# Nanobody variants against a DUF3303 domain-containing protein

The target is a DUF3303 domain-containing protein from the Bacteroidota/Chlorobiota group.

Target sequence: MTYMIIERYYRYKVKKLYQRLEVRGRQLPEGVTYINSWVDEGMSTCYQVMESESHEQLKAWMSQWKEFCEFEVIPVISSEEAKKRALQG

Starting nanobody, numbered sequentially along the chain: EVQLVESGGGLVQPGGSLRLSCAASGFTFSDYYMSWVRQAPGKGLEWIGVISSRGRTYYNPSLKSLVTISRDNSKNTLYLQMNSLRAEDTATYYCARSWWMDRGNPLDDLDIWGQGTTVTVSS

Here is the predicted structure of the unmutated complex.
């Protein structure tokens, strides 16, 4: 399943977050795939797309990073799938 | 020990208002998302809403106009304001903690629960 992960950085932790990412990478567990991400130009929020086989695997990954940001998780579908569902109903 | 204790429940007449409180202890309250959940007699759990560590809220759409969640991090206290109460709002109300917010499965994230406070809406 595909998720939009909204990561709202703790301001005082941003530098340490990127230092850890540089040294350790994302540390993805089995079954969790990074797709892409974008950070707002003010460096406060990351919008990240992930795939995961289970909610538990995604949660396990996020727990490794919880000191750096708040997490909000939104299950998402493609625009093509959204169009299909909208026109079916 | 990590503990959540709800209070403020009781008997209220239809149309009335009630404010529930949830006192937190044993953890750094300001680091966590906090949710309210209710369970009517004989029914399943119904998630009411969540508030982030920074005060941002997200509500069950069916209840959004009826409830307001707030927190006071200096007092380690979570609040639920309920207005225009009806008999169908009779339930046990729980506060619960999570370190993240899942907008698809909001009950799955809740790791610590209070014991609940009972609200009865009756004439």
């Amino acid at each position: 399943m595909t998720y939009m992960i909204i990561e709202r950085y703790y301001r005082y932790k941003v530098k340490k977050l990127y230092q850890r990412l540089e040294v350790r990478g994302r540390q993805l567990p089995e079954g969790v795939t990074y797709i892409n991400s974008w950070v707002d130009e003010g460096m406060s929020t990351c919008y990240q797309v992930m795939e995961s086989e289970s909610h538990e695997q995604l949660k396990a990954w996020m727990s490794q990073w919880k000191e750096f940001c708040e997490f909000e998780v939104i299950p998402v579908i493609s625009s093509e799938e959204a169009k299909k569902r909208a026109l079916q109903g | 020990e990590v503990q959540l204790v709800e209070s403020g429940g009781g008997l209220v007449q239809p149309g009335g208002s009630l404010r529930l409180s949830c006192a937190a202890s044993g953890f750094t309250f300001s680091d966590y998302y906090m949710s309210w959940v209710r369970q009517a007699p004989g029914k399943g759990l119904e998630w009411i809403g969540v508030i982030s560590s920074r005060g941002r809220t997200y509500y069950n759409p069916s209840l959004k106009s009826l409830v307001t969640i707030s927190r006071d991090n200096s007092k380690n206290t979570l609040y639920l304001q309920m207005n225009s109460l009806r008999a169908e709002d009779t339930a046990t109300y729980y506060c619960a903690r999570s370190w993240w917010m899942d907008r698809g499965n909001p009950l799955d994230d809740l790791d610590i629960w209070g014991q609940g406070t009972t609200v009865t809406v009756s004439s």

All structures and binding outcomes described here are computed predictions, and none has been measured.

## 1. D109Y

What happens when the binder's D109, in CDR3, becomes tyrosine?

The variant scores below the starting design, which remains the parent. D109 only grazes the target's H55 and K59, yet with tyrosine the binder cannot be placed reliably. The added bulk or lost charge may matter, but such faint contacts do not settle the cause.

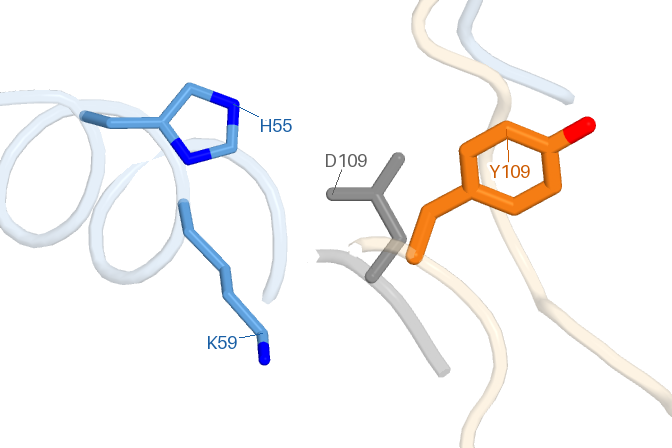
D109Y beside target H55 and K59, with the old side chain gray, the new one orange and the target's residues blue. Dashes in these pictures mark polar contacts in a single prediction; the text follows the consensus of the predictions, so the two can differ.

## 2. R54T

How does threonine compare with arginine at binder position 54, in CDR2?

The two score about the same, and the parent is kept. R54 hydrogen-bonds to the backbone of target Y9, lies against Y10, and meets E70 through packing, a salt bridge and a backbone hydrogen bond. Threonine merely brushes E70. The contacts do not explain why losing so much costs so little.

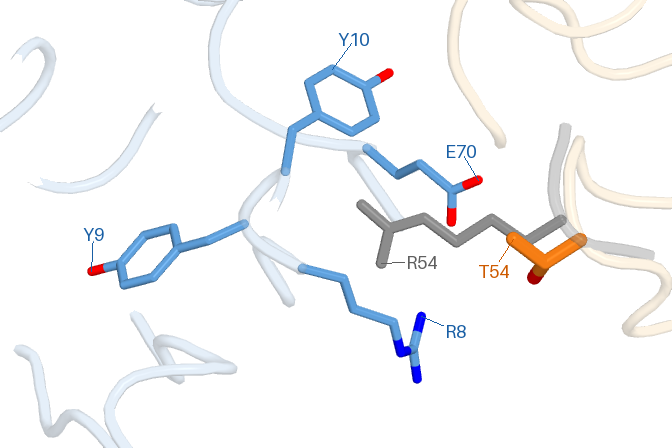
R54T with target R8, Y9, Y10 and E70.

## 3. S53T

Does adding a methyl group to the binder's S53, in CDR2, make a difference?

The calculation has no real preference, so serine stays. Both residues hydrogen-bond to target E70 through side chain and backbone. Threonine also rests against E70, with no evident benefit.

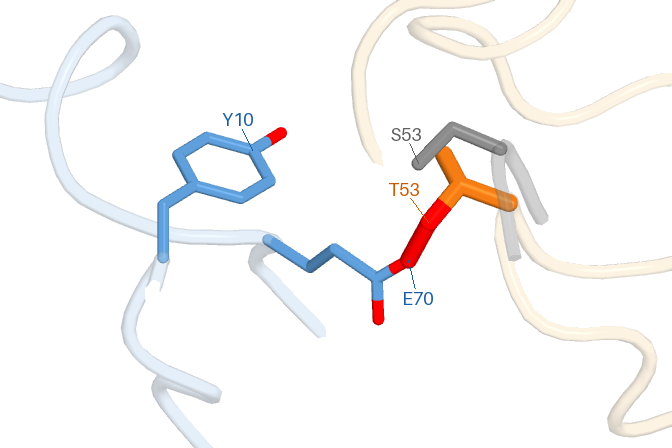
S53T near target Y10 and E70.

## 4. W99N

What follows from replacing W99 in the binder's CDR3 with asparagine?

This variant is expected to be a far weaker binder and is dropped. W99 lies across K59, M62, S63 and K66 on a target helix, whereas the variant has no dependable predicted binding position. A small polar amide probably cannot cover the methionine and the lysines' carbon chains as the broad indole ring does.

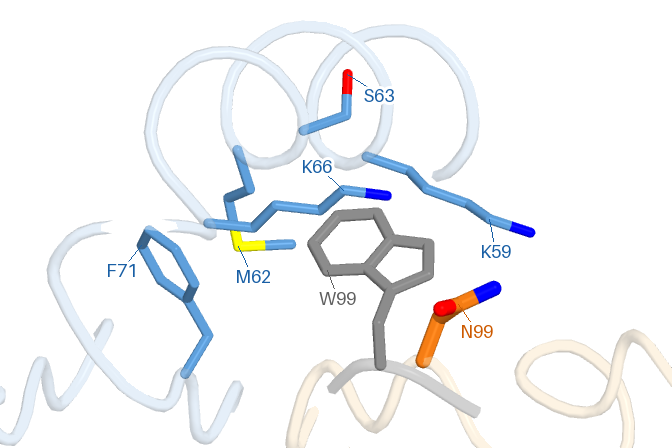
W99N laid onto the parent's pose, with target K59, M62, S63, K66 and F71.

## 5. S53P

How does the binder fare with proline in place of S53?

S53P scores above the parent and takes its place. Serine's hydrogen bonds to target E70 give way to packing against that residue, and the binder's R54 gains a hydrogen bond to the backbone of target R8. Proline restricts the backbone, so it may hold CDR2 in a shape that suits this surface.

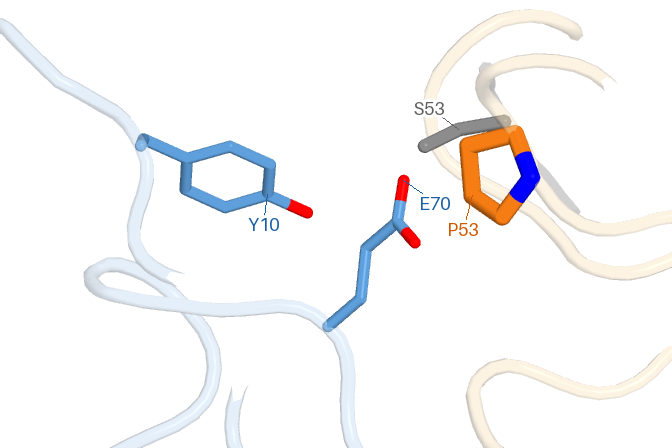
S53P alongside target Y10 and E70.

## 6. D102Y

What is the effect of exchanging the binder's D102, in CDR3, for tyrosine?

The calculation favors the mutation, and it is carried forward. Aspartate hydrogen-bonds to target H55, while tyrosine packs against a wider patch made of Y3, H55, V73 and P75. The binder's W99 also gains contact with target F71. Covering this largely nonpolar patch with a ring appears to be worth more than the hydrogen bond.

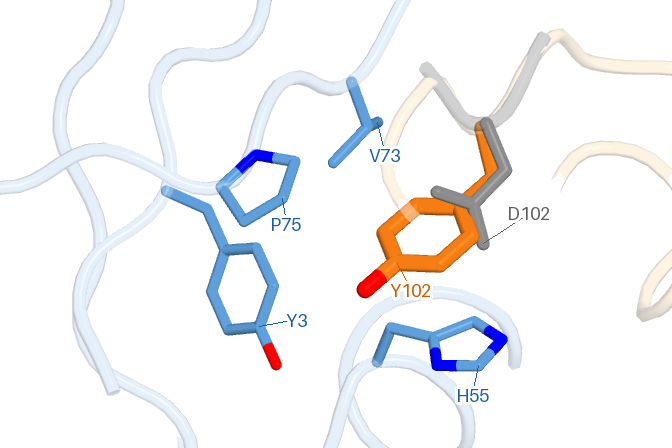
D102Y among target Y3, H55, V73 and P75.

## 7. P53R

Where does arginine rank against the proline now at binder position 53?

It scores below, so proline stays. P53 packs against target E70. Arginine keeps that contact, reaches target Y10, and forms hydrogen bonds with Y10, E70 and the backbone of K66. However, the binder's R54 loses its bond to the backbone of target R8. Loop shape may count for more here than added contacts.

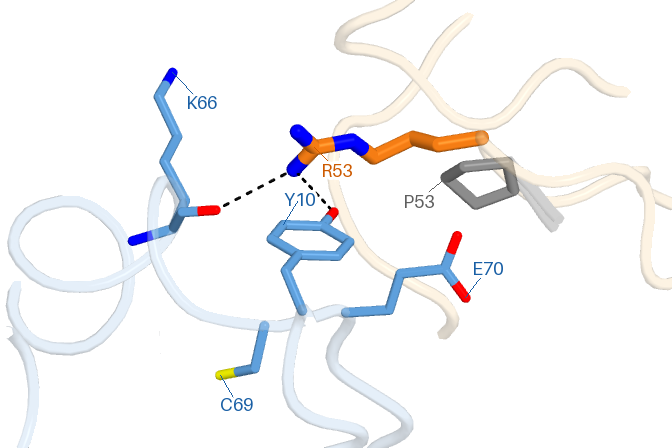
P53R with target Y10, K66, C69 and E70.

## 8. R54G and Y102T

What if the binder takes glycine at 54 and threonine at 102 together?

The pair is strongly disfavored by the calculation and is set aside. Of arginine's contacts, glycine retains only the backbone hydrogen bond to target E70. Threonine still touches target H55, V73 and P75 but misses Y3. Binder W99 and M101 also lose their packing against target F71 and E72, respectively. Neither mutation can be blamed alone.

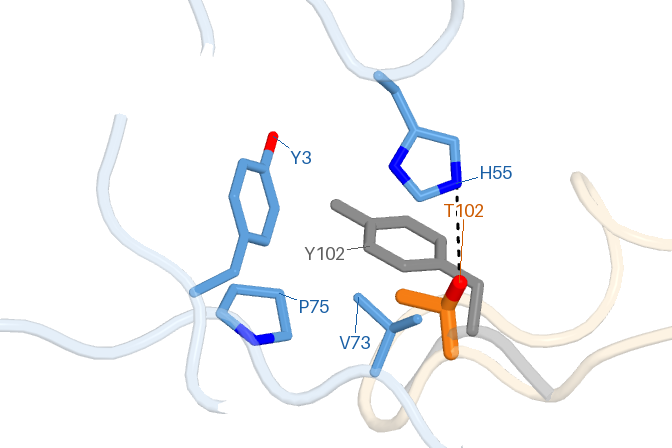
The Y102T mutation with target Y3, H55, V73 and P75.

## 9. R56Y

How does the design respond when R56, in the binder's CDR2, becomes tyrosine?

A weaker binder is expected, and R56 is retained. Arginine lies against target R8 even though both are positively charged. Tyrosine removes that pairing but finds no lasting contact of its own. The packing, or a positive charge near the target's acidic strand, may outweigh the repulsion.

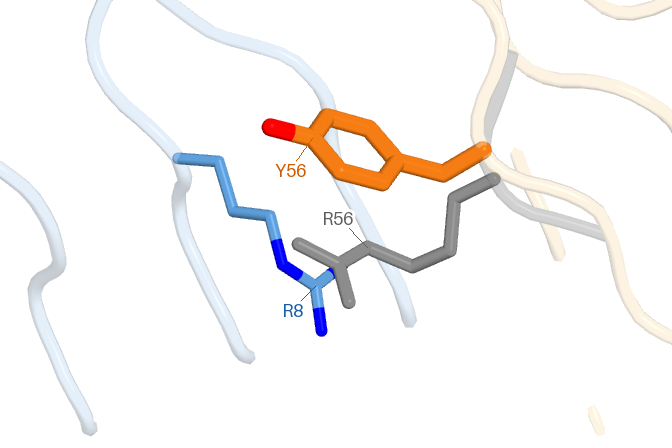
R56Y and target R8.

## 10. Y33L and R103K

What comes of pairing Y33L in the binder's CDR1 with R103K in its CDR3?

The variant scores far below the parent and is not kept. Lysine reproduces arginine's contacts with target E72, V73 and I74. Leucine loses tyrosine's packing against target E70 and its hydrogen bond to the F71 backbone, and binder R54 loses some of its hold on E70. The contacts point toward Y33L, though neither mutation is tested separately.

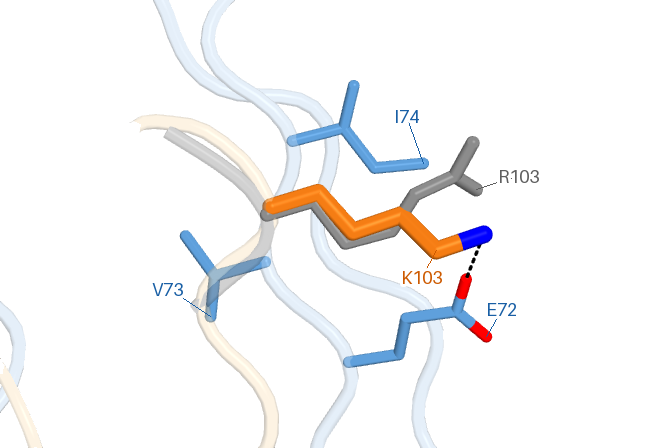
The R103K mutation with target E72, V73 and I74.

## 11. Y102E

How does glutamate perform in place of the binder's Y102?

The calculation strongly disfavors it, so tyrosine remains. Glutamate hydrogen-bonds to target H55 and still lies against H55, V73 and P75, but no longer reaches Y3. Binder W99 loses contact with target F71, and binder D109 loses a hydrogen bond to H55. This single mutation suggests that the patch suits an aromatic ring much better than a carboxylate, which is costly to shield from water.

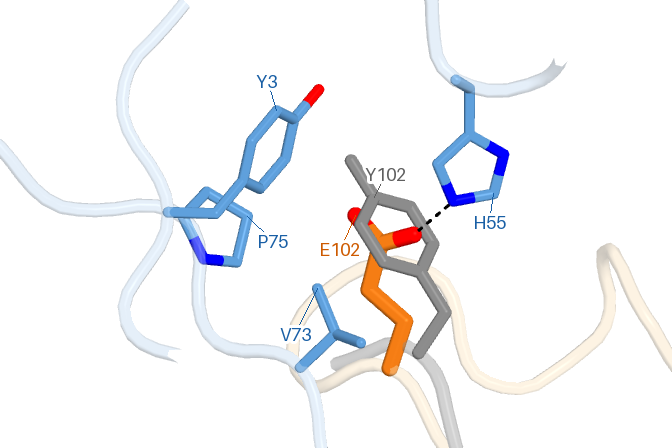
Y102E among target Y3, H55, V73 and P75.

## 12. D31L

Does it matter if D31, in the binder's CDR1, becomes leucine?

The variant scores level with the parent and is not adopted. Aspartate has no persistent contact with the target, while leucine reaches Y10 in a target loop. A new nonpolar contact does not necessarily improve a design.

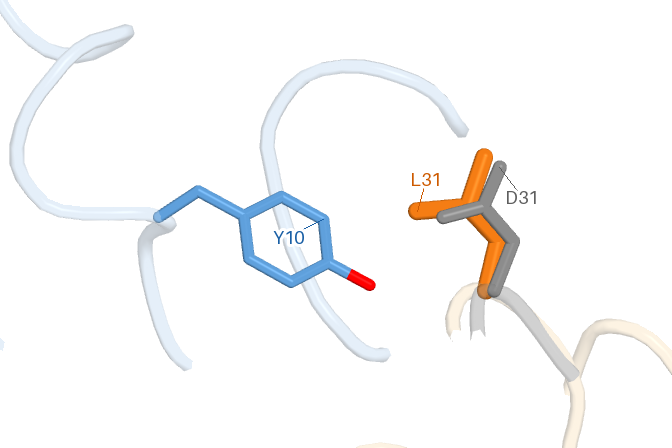
D31L next to target Y10.

## 13. Y102Q and D109T

What is predicted when the binder's CDR3 carries both Y102Q and D109T?

The result is expected to be a much weaker binder, and the parent stands. Glutamine touches and hydrogen-bonds to target H55 but gives up Y3, V73 and P75. Threonine loses the hydrogen bond to H55 and the salt bridge and packing with target K59 that D109 makes in this parent. Binder W99 also parts from target F71. Both mutations plausibly contribute.

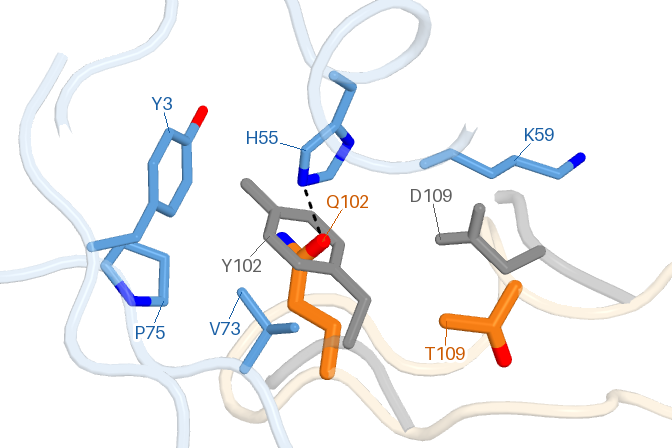
Y102Q and D109T with target Y3, H55, K59, V73 and P75.

## 14. G104S

What happens when G104, in the binder's CDR3, gains a serine side chain?

G104S scores far below the parent, so glycine is kept. Glycine only skims target V73 and P75, and serine packs against P75, which does not account for so large a drop. The loop may need a backbone conformation or a close fit that glycine allows more readily.

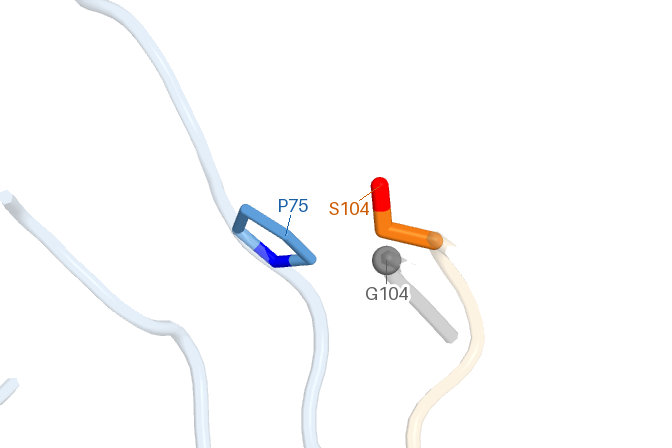
G104S beside target P75.

## 15. M101Y

How does tyrosine compare with methionine at binder position 101, in CDR3?

The variant is expected to be a stronger binder and becomes the parent. Both residues make backbone-to-backbone hydrogen bonds with F71 and V73 on a target strand, and both rest against E72. Because the contacts are unchanged, they leave the gain unexplained.

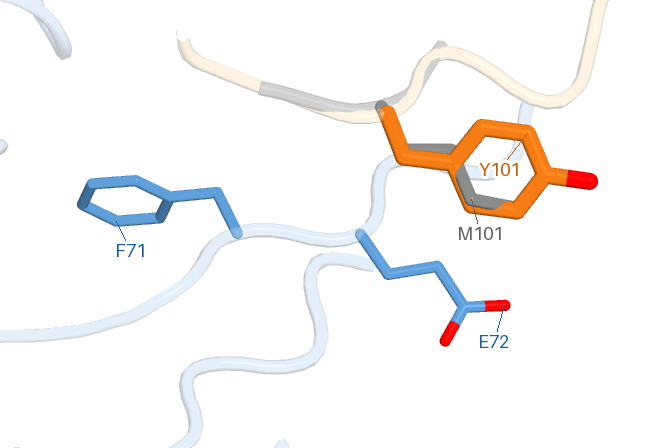
M101Y with target F71 and E72.

## 16. R54E

What does reversing the charge of the binder's R54 do?

R54E is disfavored by the calculation, and arginine stays. Glutamate keeps the packing against target Y10 and E70 and the backbone hydrogen bond to E70, but loses the bonds to the R8 and Y9 backbones. The salt bridge with E70 becomes a meeting of negative charges. Since neutral threonine is tolerated in an earlier parent, repulsion is a likelier cause than lost contacts alone.

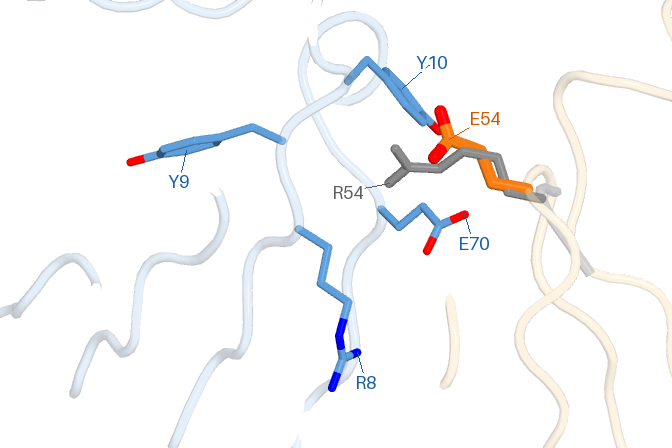
R54E near target R8, Y9, Y10 and E70.

## 17. Y101L and R103F

How does the binder fare with leucine at 101 and phenylalanine at 103?

This variant scores above the parent, and both mutations are carried forward. Leucine preserves tyrosine's contacts with target F71, E72 and V73. Phenylalanine gives up arginine's salt bridge and packing with E72, keeps the backbone bond to V73, and lies against target V73 as well as I74.

Elsewhere, binder Y33 gains packing and a hydrogen bond with target E72, and binder D109 comes near the like-charged target E56. Binder S52 loses a hydrogen bond to target E70, and W99 its contact with target F71. Better nonpolar coverage of the strand may explain the gain, but neither mutation can take sole credit.

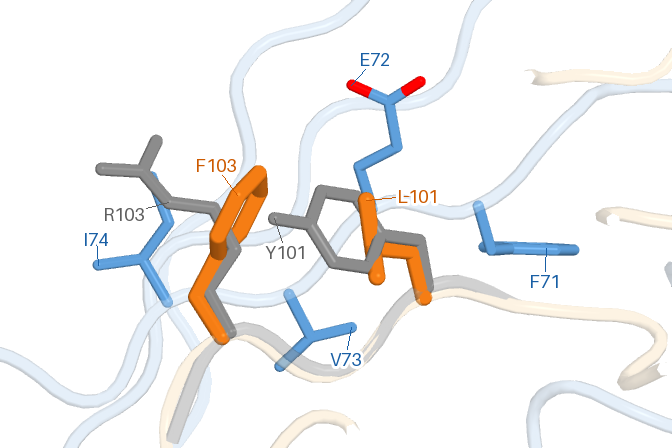
Y101L and R103F along target F71, E72, V73 and I74.

## 18. D108S

What is the effect of serine in place of D108 in the binder's CDR3?

Predicted binding is about unchanged, and the parent is retained. Aspartate rests against target H55, which serine scarcely reaches, and binder Y58 loses a hydrogen bond to target R8. Neither contact seems essential here.

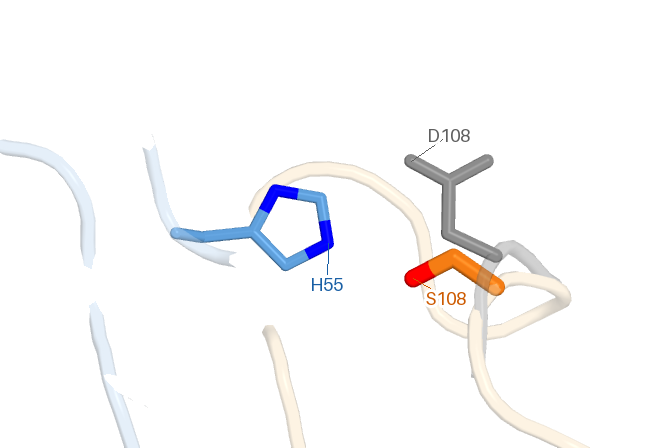
D108S beside target H55.

## 19. R54G and Y102D

What follows when the binder combines glycine at 54 with aspartate at 102?

The calculation strongly disfavors the combination, and it is dropped. Glycine keeps only the backbone hydrogen bond to target E70. Aspartate trades tyrosine's packing against target Y3, H55, V73 and P75 for a hydrogen bond to H55. Binder Y58 loses its bond to target R8, and binder D109 is no longer close to target E56. The result fits the other variants at 102, although the share due to R54G is unknown.

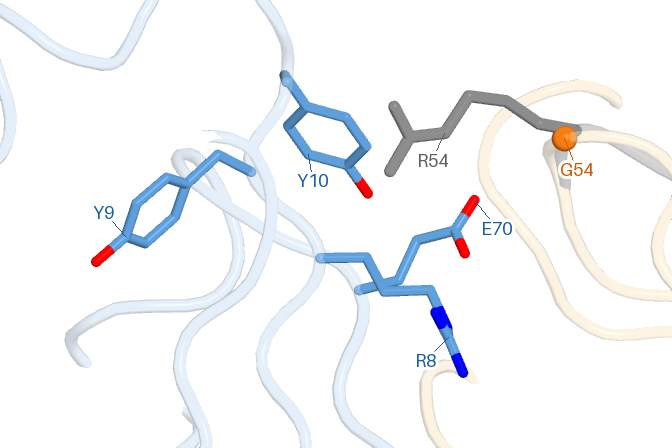
The R54G mutation with target R8, Y9, Y10 and E70.

## The best design and what the target wants

Variant 17 is the best overall and scores far above the starting design, with a confidently predicted interface. Relative to the start, it carries S53P, M101L, D102Y and R103F.

Final sequence: EVQLVESGGGLVQPGGSLRLSCAASGFTFSDYYMSWVRQAPGKGLEWIGVISPRGRTYYNPSLKSLVTISRDNSKNTLYLQMNSLRAEDTATYYCARSWWLYFGNPLDDLDIWGQGTTVTVSS

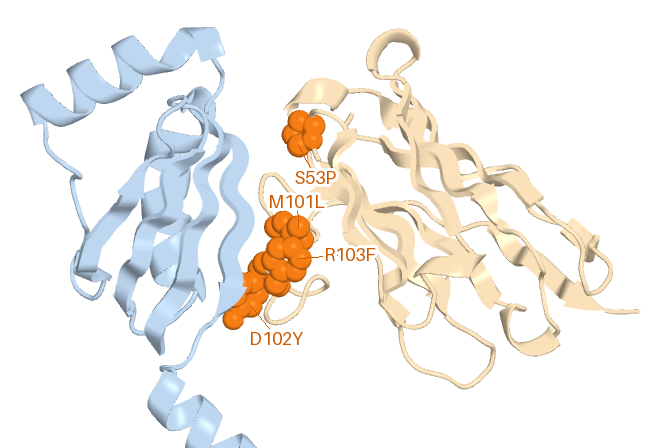
The whole final complex, with the target pale blue, the binder pale orange and the side chains that differ from the start as orange spheres.

The predictions favor a binder whose CDR3 pairs with the target strand at F71 and V73 through the backbone of positions 101 and 103. Leucine and phenylalanine together are the best combination tried there. Large aromatic side chains cover the neighboring surface: binder W99 lies on the target helix from K59 to K66, and binder Y102 on the patch of Y3, H55, V73 and P75. Binder W100 also spans helix and strand, though it is never varied.

In the binder's CDR2, the calculation prefers proline at 53, against target E70, and arginine over tyrosine at 56. It also favors keeping G104 and D109 in CDR3, and probably Y33 in CDR1, which is tested only in a pair. Binder positions 31 and 108 tolerate the mutations tried, as does 54 with threonine.

The predictions argue against smaller polar or acidic replacements for the binder's rings at 99 and 102, a negative charge at 54 beside target E70, arginine at 53, tyrosine at 109, and even a side chain as small as serine at 104.